A nanobody against an Oreochromis C-type lectin domain

The nanobody covered one face of a C-type lectin domain-containing protein from the fish Oreochromis. That surface comprised a helix bearing both charged and nonpolar side chains, the neighbouring loops, and a cysteine on a strand. All structures and effects on binding described here are estimates from a structure prediction model, and none was measured.

Target sequence: HDMKPKKQCPNGWTEYSNLCFIYVFHAMSWAQAQRNCDFMKANLASVHTFEEYKFVQHLIFNSTHASQQTWLGGSDAQENGYWFWIDGTQFRYTNWYWCPGQPNNDYFTSERCLQINSSGKCWDNKSCTNLLPSVCVKNIESFLGHSKA

Starting nanobody: QVQLVESGGGLVQAGGSLRLSCAASRRTSDLLFMAWFRQAPGKEREFVAKITWISGTTTYGDSVKGRFTISRDNAEYLVYLQMDSLKPEDTAVYYCAALYFYYSGGKLDFKFYWGQGTQVTVSS

Backbone model:
């Protein structure tokens, strides 16, 4: 019977906007979390729109039944105060995502990594060595799927 | 200490091609990814391309997608940027970057390293 390539996410991953997301329960440092995502051909998740932000919050809540503190792919470790996403995309300033008074740009702080849901349903910067669960994201890929007869 | 050494920059006409390379002095499994960024005069540093070290997963900036290709020599700790269909707006200093993890106080952290940059000039 005919075989059609299908674009779908692997089992356990959630599809959104032609991307695949997974919540990783195992608590890890930010760098460990990124390395773990890389093993799965993914990165720690970036967020570029309010719709993506809402989706990530929904994913966390559906996975944990709470607004669990979670690593995302943001950091300002390359230059204090200048945030980047680990996937290399440009970090745009967005007031409605950051918790009030964040990010903390204190020159001497070791808090260089972005987590969601620390002090509210918002972003906060924390020590990159803290152990937290994480969200990975990757591009949706074609498979020879279950298109058969 | 990690040193990143870029090469391959130069002057090229619009529509032409260049290949940049970058060698990382620290040749260990601590490497998470290597990447290229660029900065034109008076502009912010812009992401160009990244390749992760374990899986070789590539990511591209929107302005270069389809024209530039990042690749690596995993054994030699080299990364390449093949730049095709070059435009005058690609003129910039191109920087190699690498992210390594390391242990700090018994916890795993990371550090970003930057090369000195190589000039690419695309004439119209």

Residues are numbered sequentially along each chain, without an antibody numbering scheme. Every substitution was made in the binder, and each variant was compared with the template, meaning the best design up to that point.

F33M + I54K gave a predicted interface likely worse than the template's. Binder Phe33 in CDR1 had rested against target Ile86, and Ile54 in CDR2 against target Arg35, Asp38 and Phe39. The variant could not be placed reliably. A lysine beside Arg35 may have been unfavorable, but the flexible methionine could also have contributed.

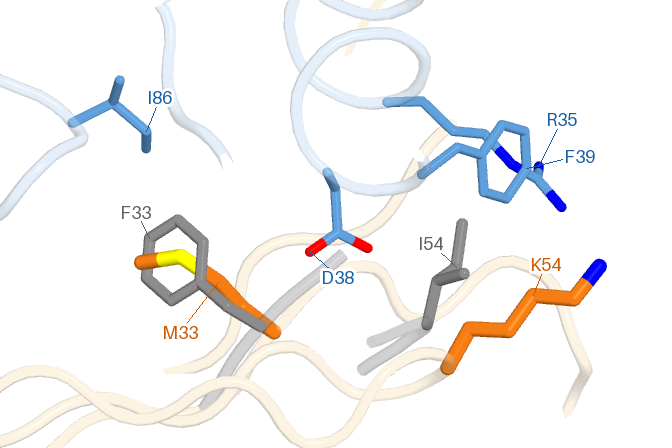
F33M + I54K near target Arg35, Asp38, Phe39 and Ile86, with old side chains gray, new ones orange and target residues blue. Only one of the repeated predictions is pictured each time, with dashes for its possible hydrogen bonds; the text counts only contacts that most of the models share.

T52D + S55A made for a worse binder in the prediction. Both original CDR2 residues had hydrogen-bonded to target Asp38, and no dependable pose remained. Aspartate probably put like charges together, while alanine removed a hydroxyl that could serve the target's carboxylate.

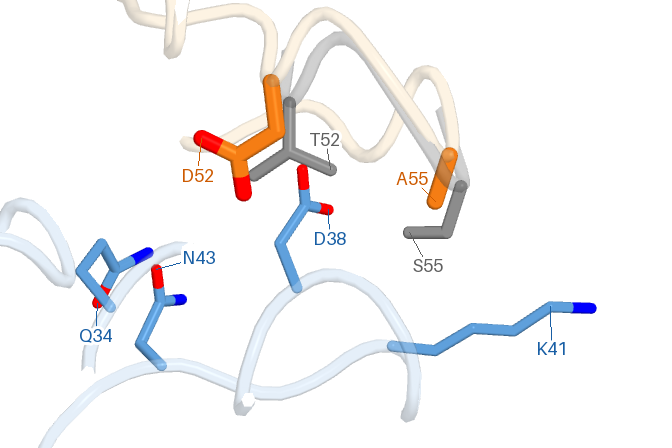
T52D + S55A near target Gln34, Asp38, Lys41 and Asn43.

After L32Y, the predicted affinity was much higher. Binder Leu32 in CDR1 had only packed against target Gln34, whereas tyrosine packed against and hydrogen-bonded to both Gln34 and Asp38. A ring with a polar tip appeared well suited to this stretch of helix. The pose also shifted: binder Leu108 reached target Ala31, while binder Thr52 lost its hold on Asp38 and Ile54 left Arg35. This variant became the template.

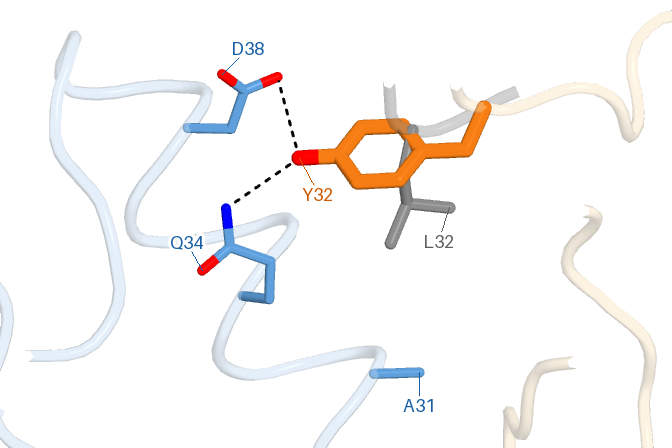
L32Y beside target Ala31, Gln34 and Asp38.

F33I + F112Q was a large predicted loss for binding. Binder Phe33 had contacted target Ile86, and Phe112 in CDR3 had lain against target Gln78 and Phe84. With both rings gone, the complex was no longer modelled convincingly. Glutamine was plausibly a poor partner for Phe84, though it was not tested alone.

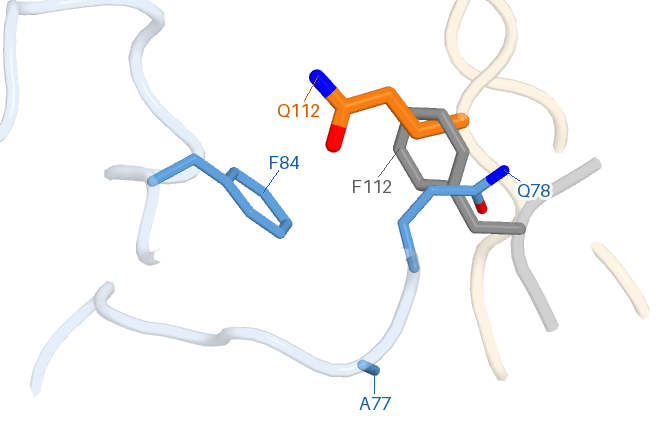
F112Q near target Ala77, Gln78 and Phe84.

F101I + F110N produced a modelled interface likely far worse than the template's. In CDR3, Phe101 had covered target Ala31 and Arg35, and Phe110 had sat among target Trp30, Ala31, Ala77, Cys113 and Cys128. No reliable pose emerged. A small amide would be expected to fill that nonpolar pocket poorly, and isoleucine offered Arg35 no flat face.

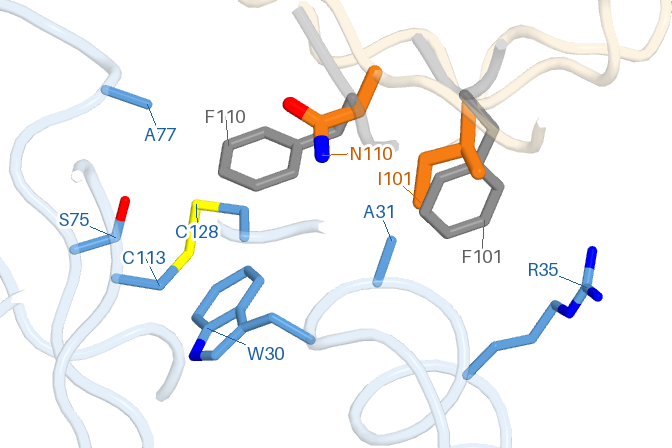
F101I + F110N laid onto the earlier pose, with target Trp30, Ala31, Arg35, Ala77, Cys113 and Cys128.

L108G was predicted to make a much worse binder. Leu108 in CDR3 had packed against target Ala31 and Gln32 while its backbone hydrogen-bonded to target Ser29. Glycine could in principle keep that bond, yet the binding mode became uncertain. The missing side chain, perhaps together with a looser loop, was the likely cause.

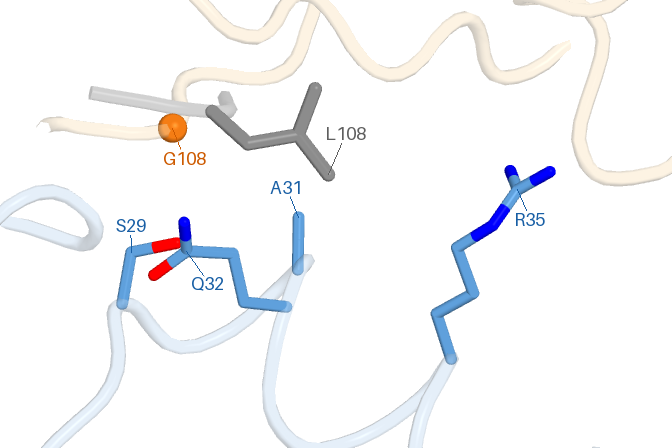
L108G near target Ser29, Ala31, Gln32 and Arg35.

With F110T + F112Y, the computed affinity was far lower, and the nanobody had no well-defined placement. Threonine was probably too small and polar for the pocket beside target Trp30, while tyrosine added a hydroxyl to the ring that had met target Gln78 and Phe84. This pair could not separate the two effects.

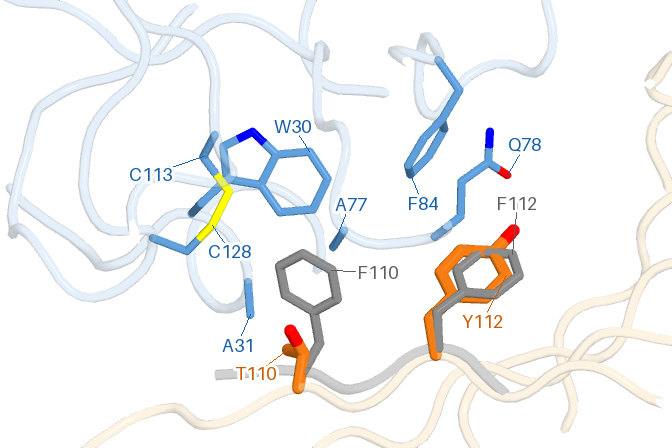
F110T + F112Y laid onto the earlier pose, with target Trp30, Ala77, Gln78, Phe84, Cys113 and Cys128.

F101Y + L108N came out as a heavy loss for predicted binding. Both original side chains had touched target Ala31, and the variant gave no trustworthy pose. Each substitution added polarity around that methyl group, where nonpolar contact may have been preferable.

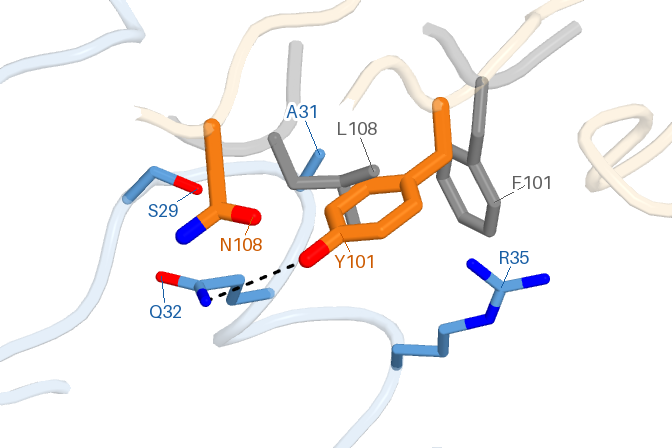
F101Y + L108N near target Ser29, Ala31, Gln32 and Arg35.

F112Y alone left the predicted interface likely much poorer than the template's. The added hydroxyl was enough to cost the model a credible pose. It may have lacked room or a hydrogen-bond partner near target Gln78 and Phe84, although the contacts did not establish this.

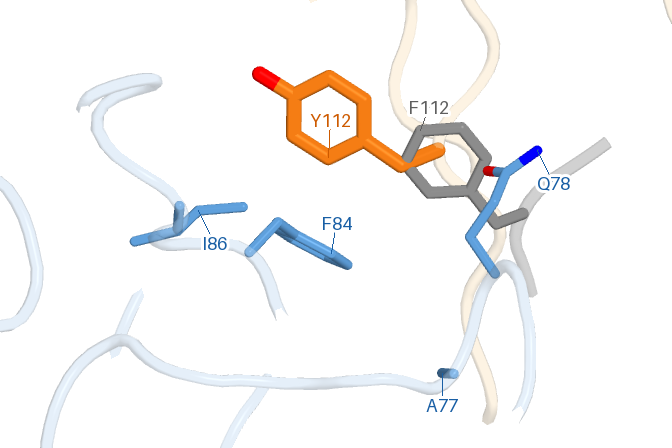
F112Y near target Ala77, Gln78, Phe84 and Ile86.

Y32Q + L108T made for a far worse modelled binder, with no settled pose. Glutamine could still form hydrogen bonds but lacked the ring that had lain on target Gln34 and Asp38. Threonine, like glycine and asparagine before it, offered target Ala31 less nonpolar surface than leucine.

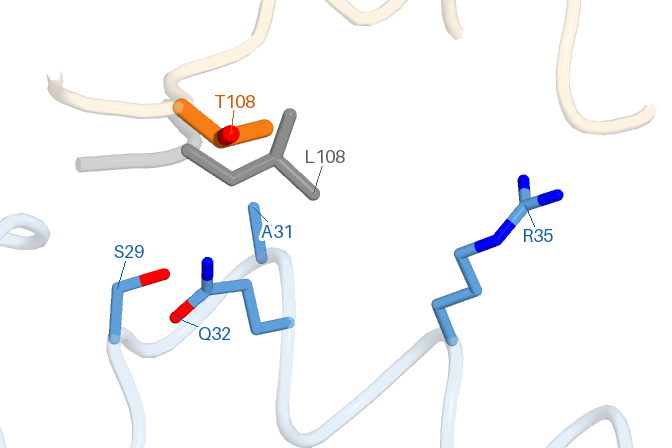
L108T near target Ser29, Ala31, Gln32 and Arg35.

After F33L + T52S, the predicted affinity was higher. Binder Leu33 only grazed target Ile86, but Ser52 hydrogen-bonded to target Asp38, which Thr52 had scarcely reached in the template. Binder Lys50 also bonded to target Asn43, and Ile54 packed against target Arg35 and Asp38. The smaller side chains may have let CDR2 settle closer to the helix. Neither was tested separately, and both were carried forward.

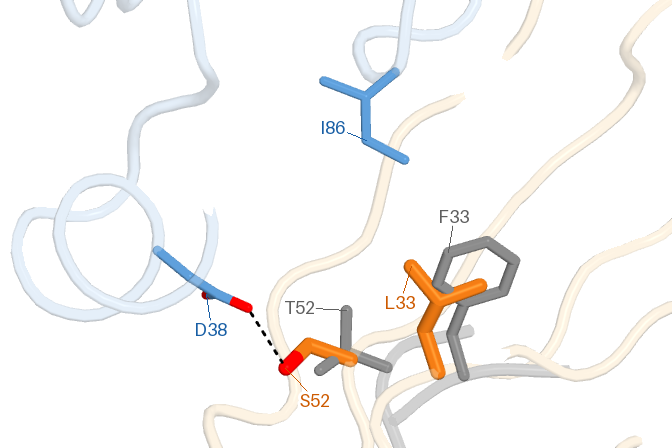
F33L + T52S beside target Asp38 and Ile86.

D109Y was a large loss for computed binding. Asp109 in CDR3 had packed against target Thr129. Tyrosine kept that contact and added target Glu111, to which the backbone of binder Phe110 now hydrogen-bonded. These extra contacts did not explain the decline.

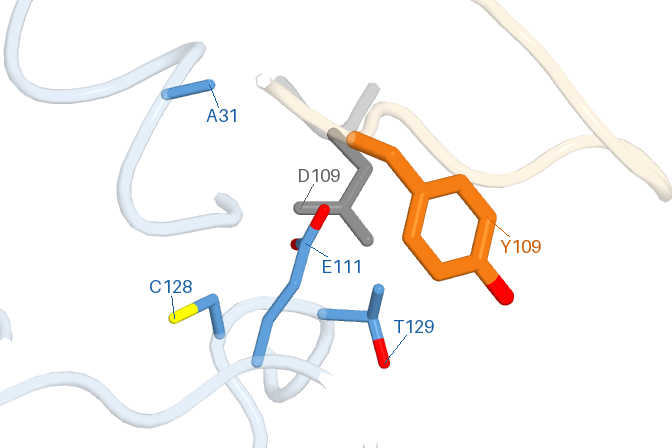
D109Y beside target Ala31, Glu111, Cys128 and Thr129.

G56N + F112W gave a predicted interface likely better than the template's. Position 56 in CDR2 made no lasting target contact as either residue. Trp112 kept target Gln78 and Phe84 and extended to Ala77, while framework Phe37 of the binder also met Phe84. The indole may have supplied broader packing without tyrosine's projecting hydroxyl, but an indirect contribution from Asn56 could not be excluded. Both substitutions entered the template.

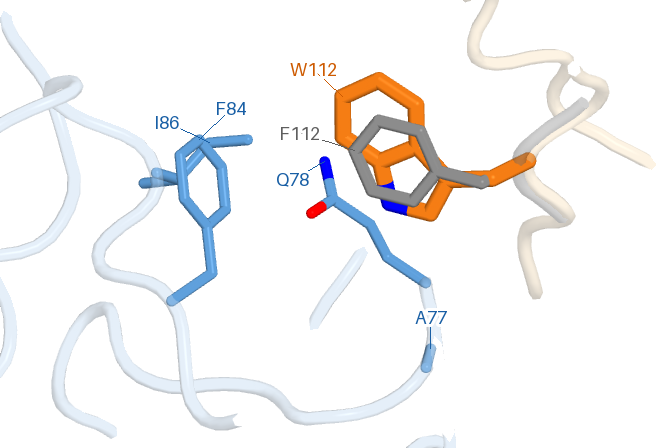
F112W beside target Ala77, Gln78, Phe84 and Ile86.

F101W made for a much worse binder in the model. Tryptophan still lay on target Ala31 and Arg35, but binder Leu108 lost Ala31. Elsewhere, binder Glu44, Lys50 and Thr59 gained contacts with target Tyr82, Ile86 and Asp87, respectively. The larger ring may have crowded Leu108, though the contacts hardly accounted for so large a drop.

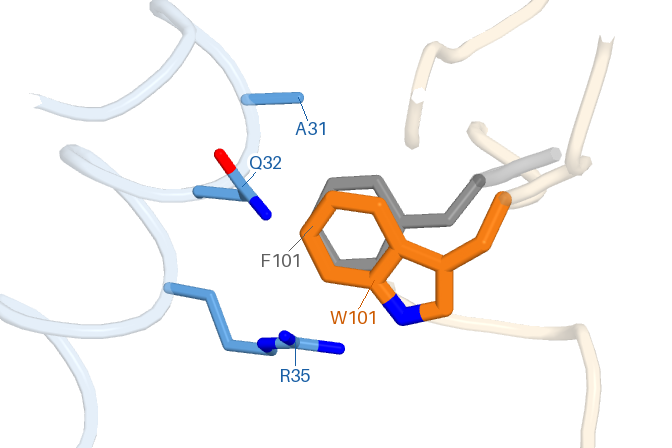
F101W beside target Ala31, Gln32 and Arg35.

After S55L + F101Y, the expected affinity was far lower, and the pose was unresolved. Leucine removed the hydroxyl through which binder Ser55 had bonded to target Asp38. Tyrosine again altered the ring lying on target Ala31 and Arg35, and either change could have been responsible.

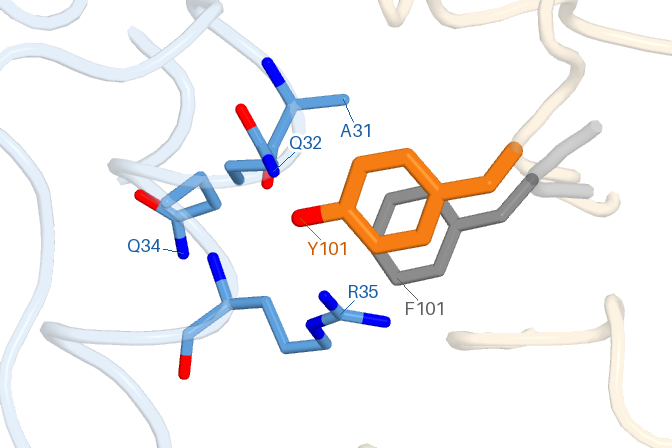
F101Y laid onto the earlier pose, with target Ala31, Gln32, Gln34 and Arg35.

F110E was a severe predicted loss for binding, leaving no convincing complex. Phenylalanine had filled the pocket formed by target Trp30, Ala31, Ala77, Cys113 and Cys128. Glutamate would have brought a charge into it, and together with the asparagine and threonine variants this suggested a need for hydrophobic bulk.

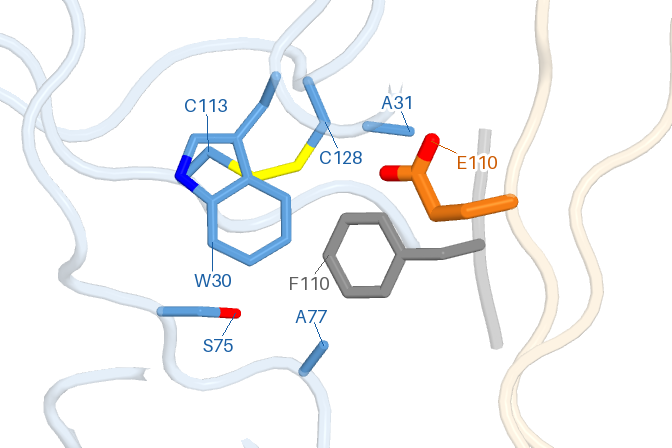
F110E near target Trp30, Ala31, Ser75, Ala77, Cys113 and Cys128.

The best design overall carried L32Y + F33L + T52S + G56N + F112W. It had a confidently modelled interface and was predicted to bind far better than the starting nanobody.

Final sequence: QVQLVESGGGLVQAGGSLRLSCAASRRTSDLYLMAWFRQAPGKEREFVAKISWISNTTTYGDSVKGRFTISRDNAEYLVYLQMDSLKPEDTAVYYCAALYFYYSGGKLDFKWYWGQGTQVTVSS

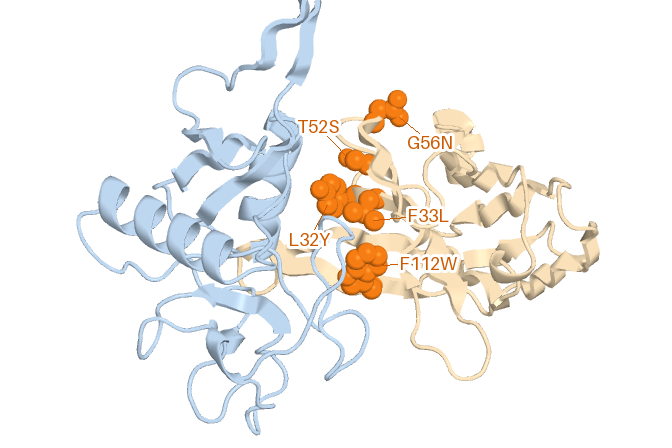
The final complex, with the target pale blue, the binder pale orange and side chains that differ from the start as orange spheres.

Along the target helix, the predictions favored hydrogen-bond donors around Asp38: tyrosine at binder position 32, which also engaged target Gln34, and serines at 52 and 55. Beside them, binder Ile54 covered target Arg35 and Phe39, and Lys50 bonded to target Asn43. Variants that put a charge at 52 or 54, or removed the hydroxyl at 55, fared poorly, although each carried a second substitution.

In CDR3, the predictions favored hydrophobic side chains of particular sizes: Phe110 in the pocket beside target Trp30, Phe101 and Leu108 around target Ala31, and tryptophan or phenylalanine at 112 against target Gln78 and Phe84. The final model also used the binder framework, with Phe37 and Phe47 on target Phe84 and Arg45 forming a salt bridge to target Glu79. The predictions argued against small or polar residues at 108 and 110, tyrosine at 109 or 112, and a larger ring at 101, even where it brought additional contacts.